Q: The target is rubrerythrin from Caldanaerobius: MTEYYDFISKVYYALIDEAKAIKSYNVLLKMAPEEDIEIIKSIIEDEEKHYRYFLSMYMSMTYQAPPMFEIEVHLADEYADALEDALNDELGAAKYYMQILLLAPNMYYKERIHSIIVDEQIHATKLEHVYVKED

The starting nanobody is: QVQLVESGGALVQPGGSLRLSCAASGFTYSLPVVRWYRQAPGKEREWVAGMLLSSGYISYEDSVKGRFTISRDDARNTVYLQMNSLKPEDTAVYYCNVRDGKIYWGQGTQVTVSS

The predicted pose of the binder on its target:
């Protein structure tokens, strides 16, 4: 009983985290110089995919839509500082999603969550590339 | 406070090699970046290469890829720029730059590639 509810609670947090990431990256995109736009867009596409995966897991296991939530994001004023925050968030998300993976009830969910973790690590590398060059 | 000292600039022949050093210490943030910039006379300062010290991630400007190598010696708190196959267009003042919350600039070291 506790493992089922622990998994569902973590998936719900992941939904909120992914929704926050999507909104944050869309704000970051408006701050970005032209050379960074395609990289940031590729990350947004992945985060939208991740949201759909976690939503599907939540609804399949609970037979309900997740409780409504509101997302408010506040990025740092400077682009480089916002990039630093995004990089830290990606590393944190990868670490947290590993906890969800360990609780996943079947191989299909484990494989899907593993693919999300790989994407978060790829995002961190993309952000490192952008961050190292940014003044 | 970040402490930052660069050195190694010299006059070299085309095709030659040179190693620049940036001794940098006093980092207080989790994501310190050490970079190399250069500025030729009458031109804008341009980014050359950078290293994120926490992960070891390295990136190069396209015109120096394969010729320049950034590396570090953690025991000496020093980042190096090994420059090989030098060309006259590499002539510039080379600056070490550190991002550790704030940006810190070195005073520059002159590299001259001439026959």
């Amino acid at each position: 009983m506790t493992e089922y509810y622990d998994f569902i609670s973590k998936v719900y947090y992941a939904l909120i985290d992914e929704a926050k990431a999507i909104k944050s990256y869309n704000v970051l995109l408006k701050m970005a110089p032209e050379e960074d736009i395609e990289i940031i867009k590729s990350i947004i596409e992945d985060e939208e995919k991740h949201y759909r995966y976690f939503l599907s897991m939540y609804m399949s296991m609970t037979y309900q839509a997740p409780p409504m939530f509101e997302i408010e994001v506040h990025l740092a004023d400077e682009y480089a500082d916002a990039l630093e925050d995004a990089l830290n968030d990606e590393l944190g998300a990868a670490k947290y999603y590993m906890q969800i993976l360990l609780l996943a009830p079947n191989m299909y969910y484990k494989e899907r969550i593993h693919s999300i973790i790989v994407d978060e690590q790829i995002h961190a590398t993309k952000l490192e590339h952008v961050y190292v060059k940014e003044d | 406070q970040v402490q930052l000292v660069e050195s190694g600039g010299a006059l070299v022949q085309p095709g030659g090699s040179l190693r620049l050093s940036c001794a940098a210490s006093g980092f207080t943030y989790s994501l310190p970046v050490v970079r190399w910039y250069r500025q030729a006379p009458g031109k804008e300062r341009e980014w050359v290469a950078g290293m994120l010290l926490s992960s070891g991630y390295i990136s190069y400007e396209d015109s120096v890829k394969g010729r320049f190598t950034i590396s570090r010696d953690d025991a000496r708190n020093t980042v190096y720029l090994q420059m090989n196959s030098l060309k006259p267009e590499d002539t510039a003042v080379y600056y070490c730059n550190v991002r550790d919350g704030k940006i810190y600039w070195g005073q520059g070291t002159q590299v001259t590639v001439s026959s």

A: Every structure and binding change here is a computational prediction, not an observation.

Q: With each chain numbered sequentially, what does the binder mutation S30G do?

A: Ser30 in CDR1 only grazes target Asn88. The mutant ranks worse than the start. It has no reliable pose, so contacts cannot explain this, though glycine may loosen the loop.

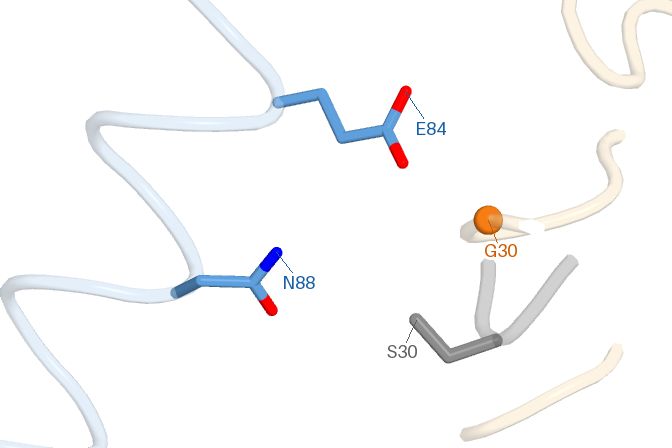
S30G near target Glu84 and Asn88, with the old side chain gray, the new orange and target residues blue. Each close-up shows one of several predicted models, with close polar atoms joined by dashes; the description keeps to bonds found in a majority of the models.

Q: What about Y29H/S59Y/R99V?

A: Tyr29 in CDR1 has no stable contact, and Ser59 in CDR2 hydrogen-bonds to target His129. Arg99 in CDR3 lies against target Tyr131 and bonds to the Asp135 backbone. The result is a large predicted loss, with the binding geometry uncertain. Removing polar contacts could matter, but no single mutation can be blamed.

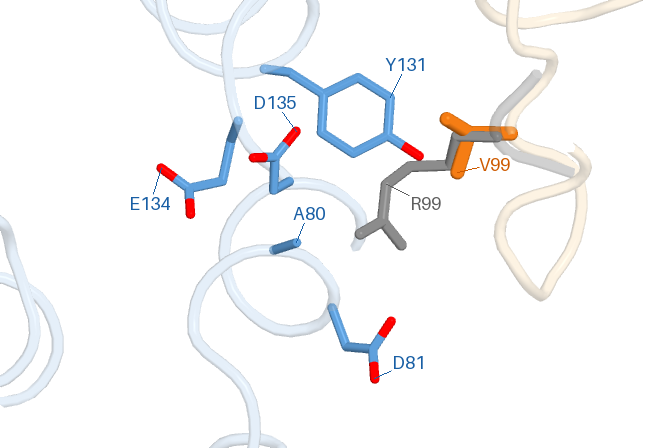
R99V, overlaid on the earlier pose, near target Tyr131 and Asp135.

Q: And S30I/L52F/S55L?

A: Besides Ser30, this changes two CDR2 residues: Leu52, resting on target Glu128 and Tyr131, and Ser55, hydrogen-bonded to that glutamate. It scores far below the start. No dependable pose emerges, but leucine cannot supply serine's hydrogen bond, and the added bulk may crowd the helix.

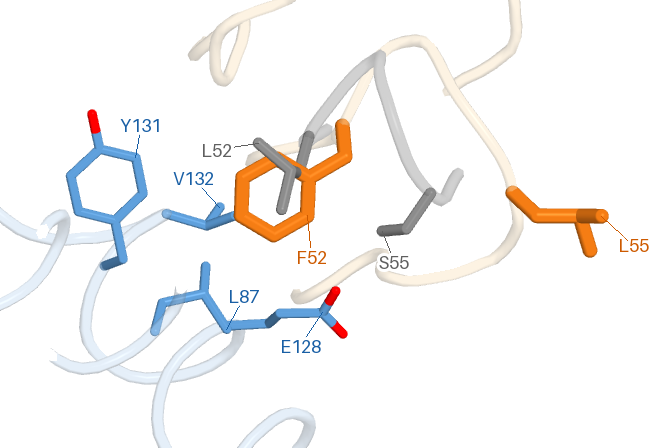
L52F and S55L, overlaid on the earlier pose, near target Glu128 and Tyr131.

Q: How does R35Q fare?

A: Arg35 in CDR1 forms a salt bridge with target Asp135 and bonds to the Glu134 backbone. The mutation is expected to reduce affinity sharply. Its contacts are unresolved, but a shorter, neutral glutamine probably suits the target's acidic tail poorly.

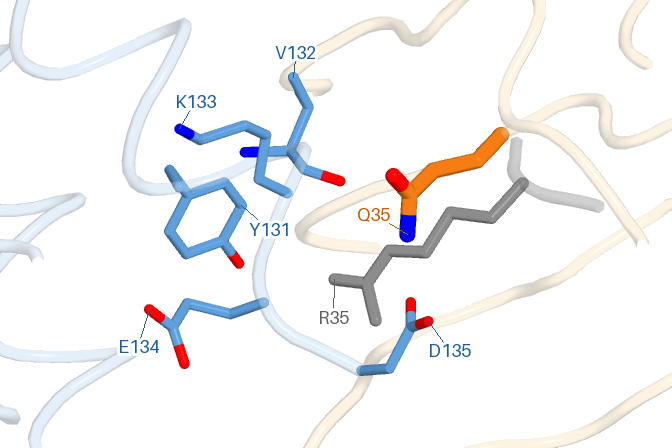
R35Q beside target residues Tyr131 through Asp135.

Q: What happens with S30R/V33L/S59Y?

A: Val33 in CDR1 sits against target Tyr131 and Val132, while the serines meet target Asn88 and His129. The combination ranks far worse and cannot be placed reliably. Leucine may overfill valine's space, although S59Y also appears in an earlier large loss.

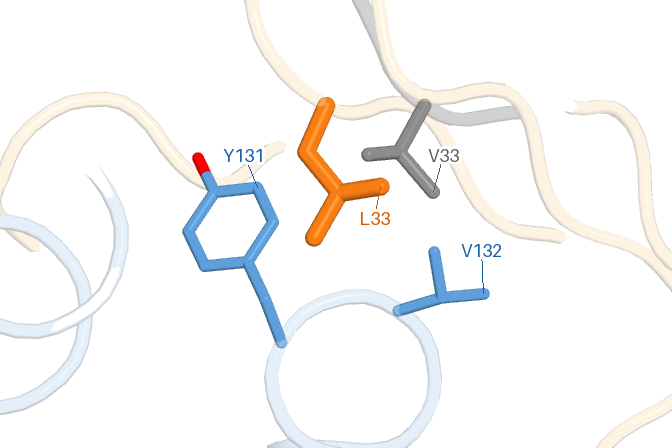
V33L beside target Tyr131 and Val132.

Q: And with S30R/L31I/L52A?

A: Along with Ser30 and Leu52, this changes CDR1's Leu31, which contacts target Glu84, Leu87 and Tyr131. It is predicted to be damaging. The pose is uncertain; alanine may give up useful packing, but this mutant cannot separate the effects.

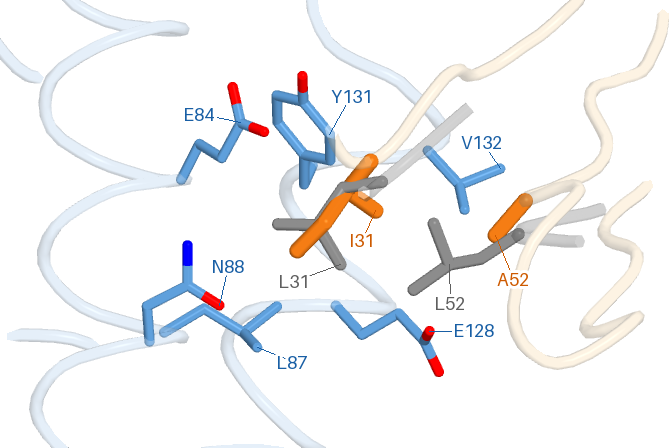
L31I and L52A near target Glu84, Leu87, Glu128 and Tyr131.

Q: What does L52D do alone?

A: It replaces the leucine lying on target Glu128 and Tyr131, and scores below the start. There is no trustworthy structure, but aspartate plausibly sacrifices nonpolar contact and repels the glutamate.

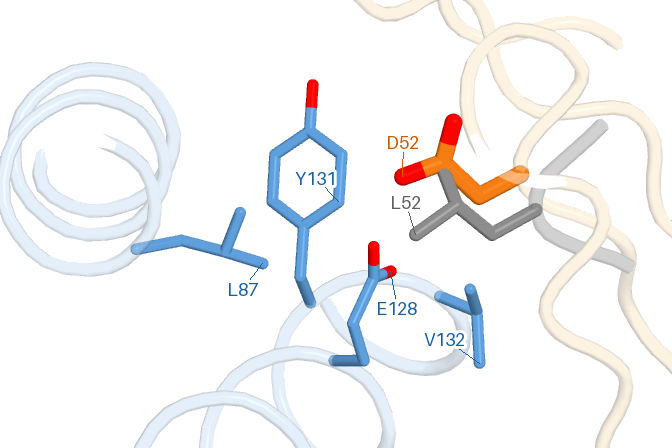
L52D near target Glu128, Tyr131 and Val132.

Q: And L31I alone?

A: The leucine against target Glu84, Leu87 and Tyr131 becomes its isomer. This is a predicted gain, and the mutant becomes the running best. Ile31 keeps those partners, while binder Ser30 gains a hydrogen bond to target Asn88 and binder Leu52 reaches target Val132. Branching nearer the backbone may seat the loop better. The loss with S30R/L31I/L52A therefore probably involves its other mutations.

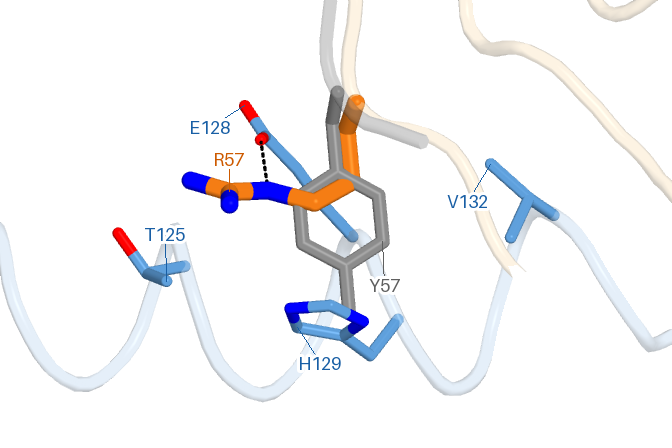
L31I beside target Glu84, Leu87, Asn88 and Tyr131.

Q: Building on L31I, what about Y29G/R99K/I103R?

A: Tyr29 now brushes target Glu84. In CDR3, Arg99 contacts target Tyr131 and the Asp135 backbone, and Ile103 leans on that aspartate. The mutant ranks better, so all three mutations carry forward.

Gly29 makes no lasting contact. Lys99 touches target Ala80 and forms a salt bridge with Asp81. Arg103 pairs with target Glu78 and lies along Asp135, bonding to its backbone. Elsewhere, binder Arg35 and Trp47 gain hydrogen bonds to the target backbone, while binder Ser30 and Tyr37 lose bonds to target Glu84 and Asp135, respectively. Better charge pairing is a likely reason, though the credit belongs to the set.

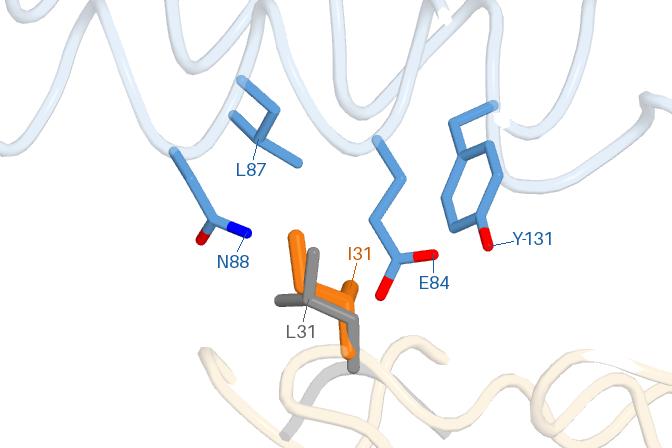
L31I near target Glu84, Leu87, Asn88 and Tyr131.

Q: What does I31F do next?

A: Ile31 nestles against target Glu84, Leu87, Asn88 and Tyr131. Phenylalanine is expected to reduce affinity relative to the running best. The ring reaches target Leu91 but leaves Tyr131. Binder Ser30 loses its bond to target Asn88, and binder Leu52 its contact with target Val132, although binder Arg103 gains a salt bridge to target Glu134. The ring may be too large to preserve isoleucine's fit.

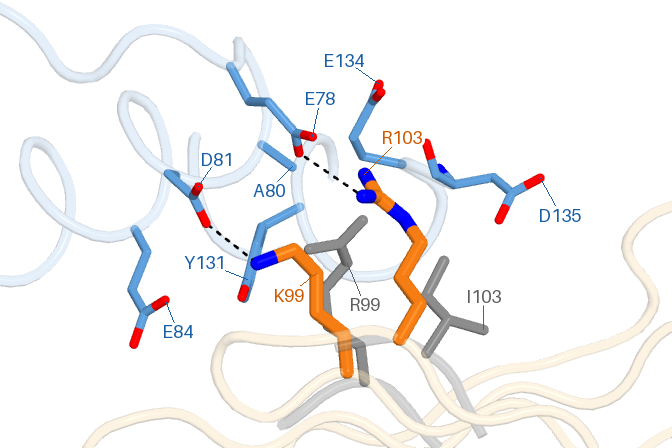
R99K and I103R near target Glu78, Asp81 and Asp135.



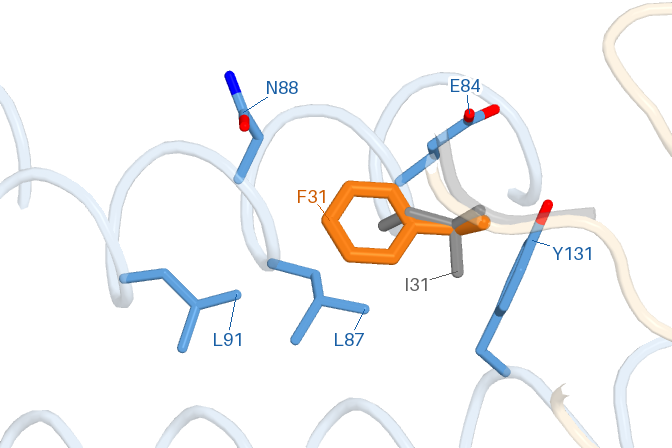
I31F near target Leu87, Asn88, Leu91 and Tyr131.

Q: How about S30D/G50A/G101D?

A: Ser30 hydrogen-bonds to target Asn88. Gly50 in CDR2 and Gly101 in CDR3 lightly touch target Val132 and Asp81, respectively. The mutant scores far below the running best and lacks a credible pose. The aspartates may be repelled by this acidic surface, or the glycine sites may lack room for side chains.

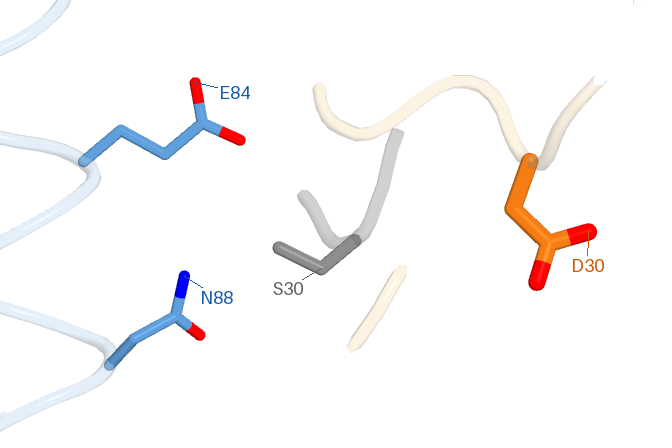
S30D, overlaid on the earlier pose, near target Glu84 and Asn88.

Q: And S55N?

A: Ser55 donates a hydrogen bond to target Glu128. The mutation brings a predicted loss. Asn55 bonds to the same glutamate, so the contacts leave the difference unexplained.

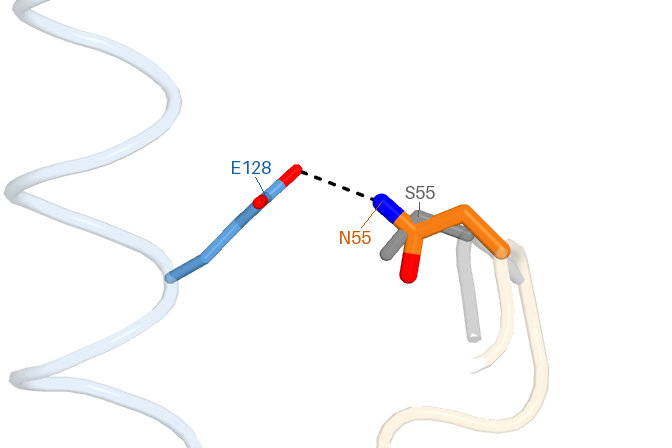
S55N beside target Glu128.

Q: What does Y57F do?

A: Tyr57 in CDR2 covers target Glu128, His129 and Val132 and hydrogen-bonds to the histidine. The mutant ranks worse. Phe57 keeps the packing without the bond, while binder Lys99 gains a salt bridge to target Glu84. A large ring here may need its hydroxyl to be worthwhile. An earlier mutant, Y57R, made just after L52D, ranks far worse than the start and has no reliable pose, perhaps because a long, charged chain fits this patch poorly.

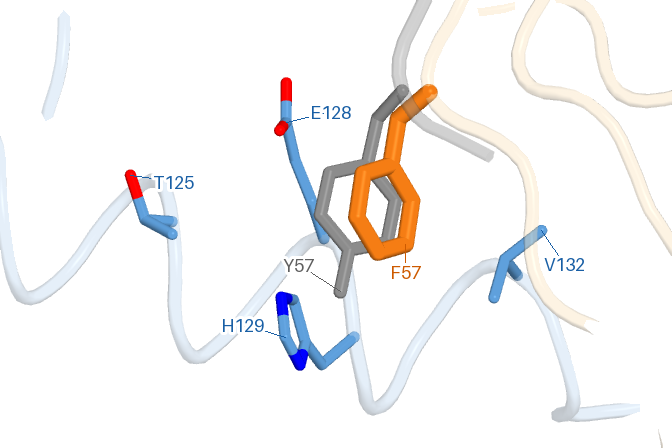
Y57F near target Glu128, His129 and Val132.

Q: And Y57V?

A: This replaces the same tyrosine, with its packing and its bond to target His129. It is predicted to be advantageous and is kept. Val57 still touches target Glu128, His129 and Val132, so the bond is dispensable. Binder Arg35 gains packing and a salt bridge with target Asp135, and trades backbone bonds at Val132 and Glu134 for one at Lys133. Binder Tyr37 loses its packing against the aspartate. Compact valine may let the binder settle in a way that phenylalanine and arginine do not.

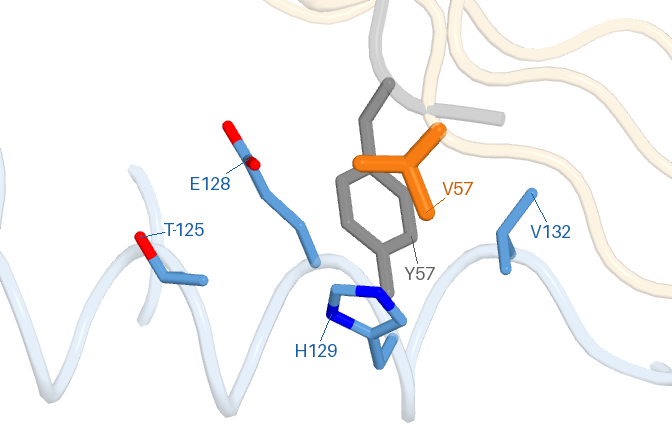
Y57V near target Glu128, His129 and Val132.

Q: Which design is best overall?

A: Y29G/L31I/Y57V/R99K/I103R ranks far better than the start and has a confidently predicted interface: QVQLVESGGALVQPGGSLRLSCAASGFTGSIPVVRWYRQAPGKEREWVAGMLLSSGVISYEDSVKGRFTISRDDARNTVYLQMNSLKPEDTAVYYCNVKDGKRYWGQGTQVTVSS

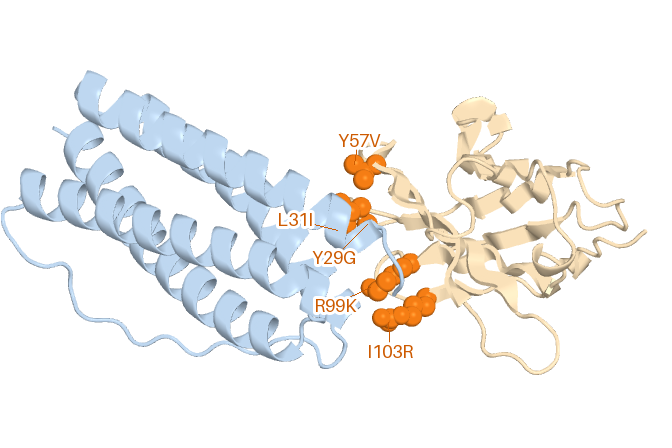
The final complex, with the target pale blue, the binder pale orange and side chains that differ from the start as orange spheres.

Q: What does this target want from a binder?

A: The predictions favor modest nonpolar side chains flanked by positive charge. Binder Ile31, Val33, Leu52 and Val57 cover the helical surface around target Leu87, Tyr131 and Val132. Binder Arg35, Lys99 and Arg103 pair with the target's Asp81, Glu84 and Asp135, while the small binder Ser30 and Ser55 hydrogen-bond to target Asn88 and Glu128.

They disfavor phenylalanine at binder position 31, aspartate at 52, asparagine at 55, arginine or phenylalanine at 57, and glutamine in place of Arg35. New acidic residues facing the target's carboxylates also look unfavorable, though for positions 30 and 101 that inference rests on a combined mutant.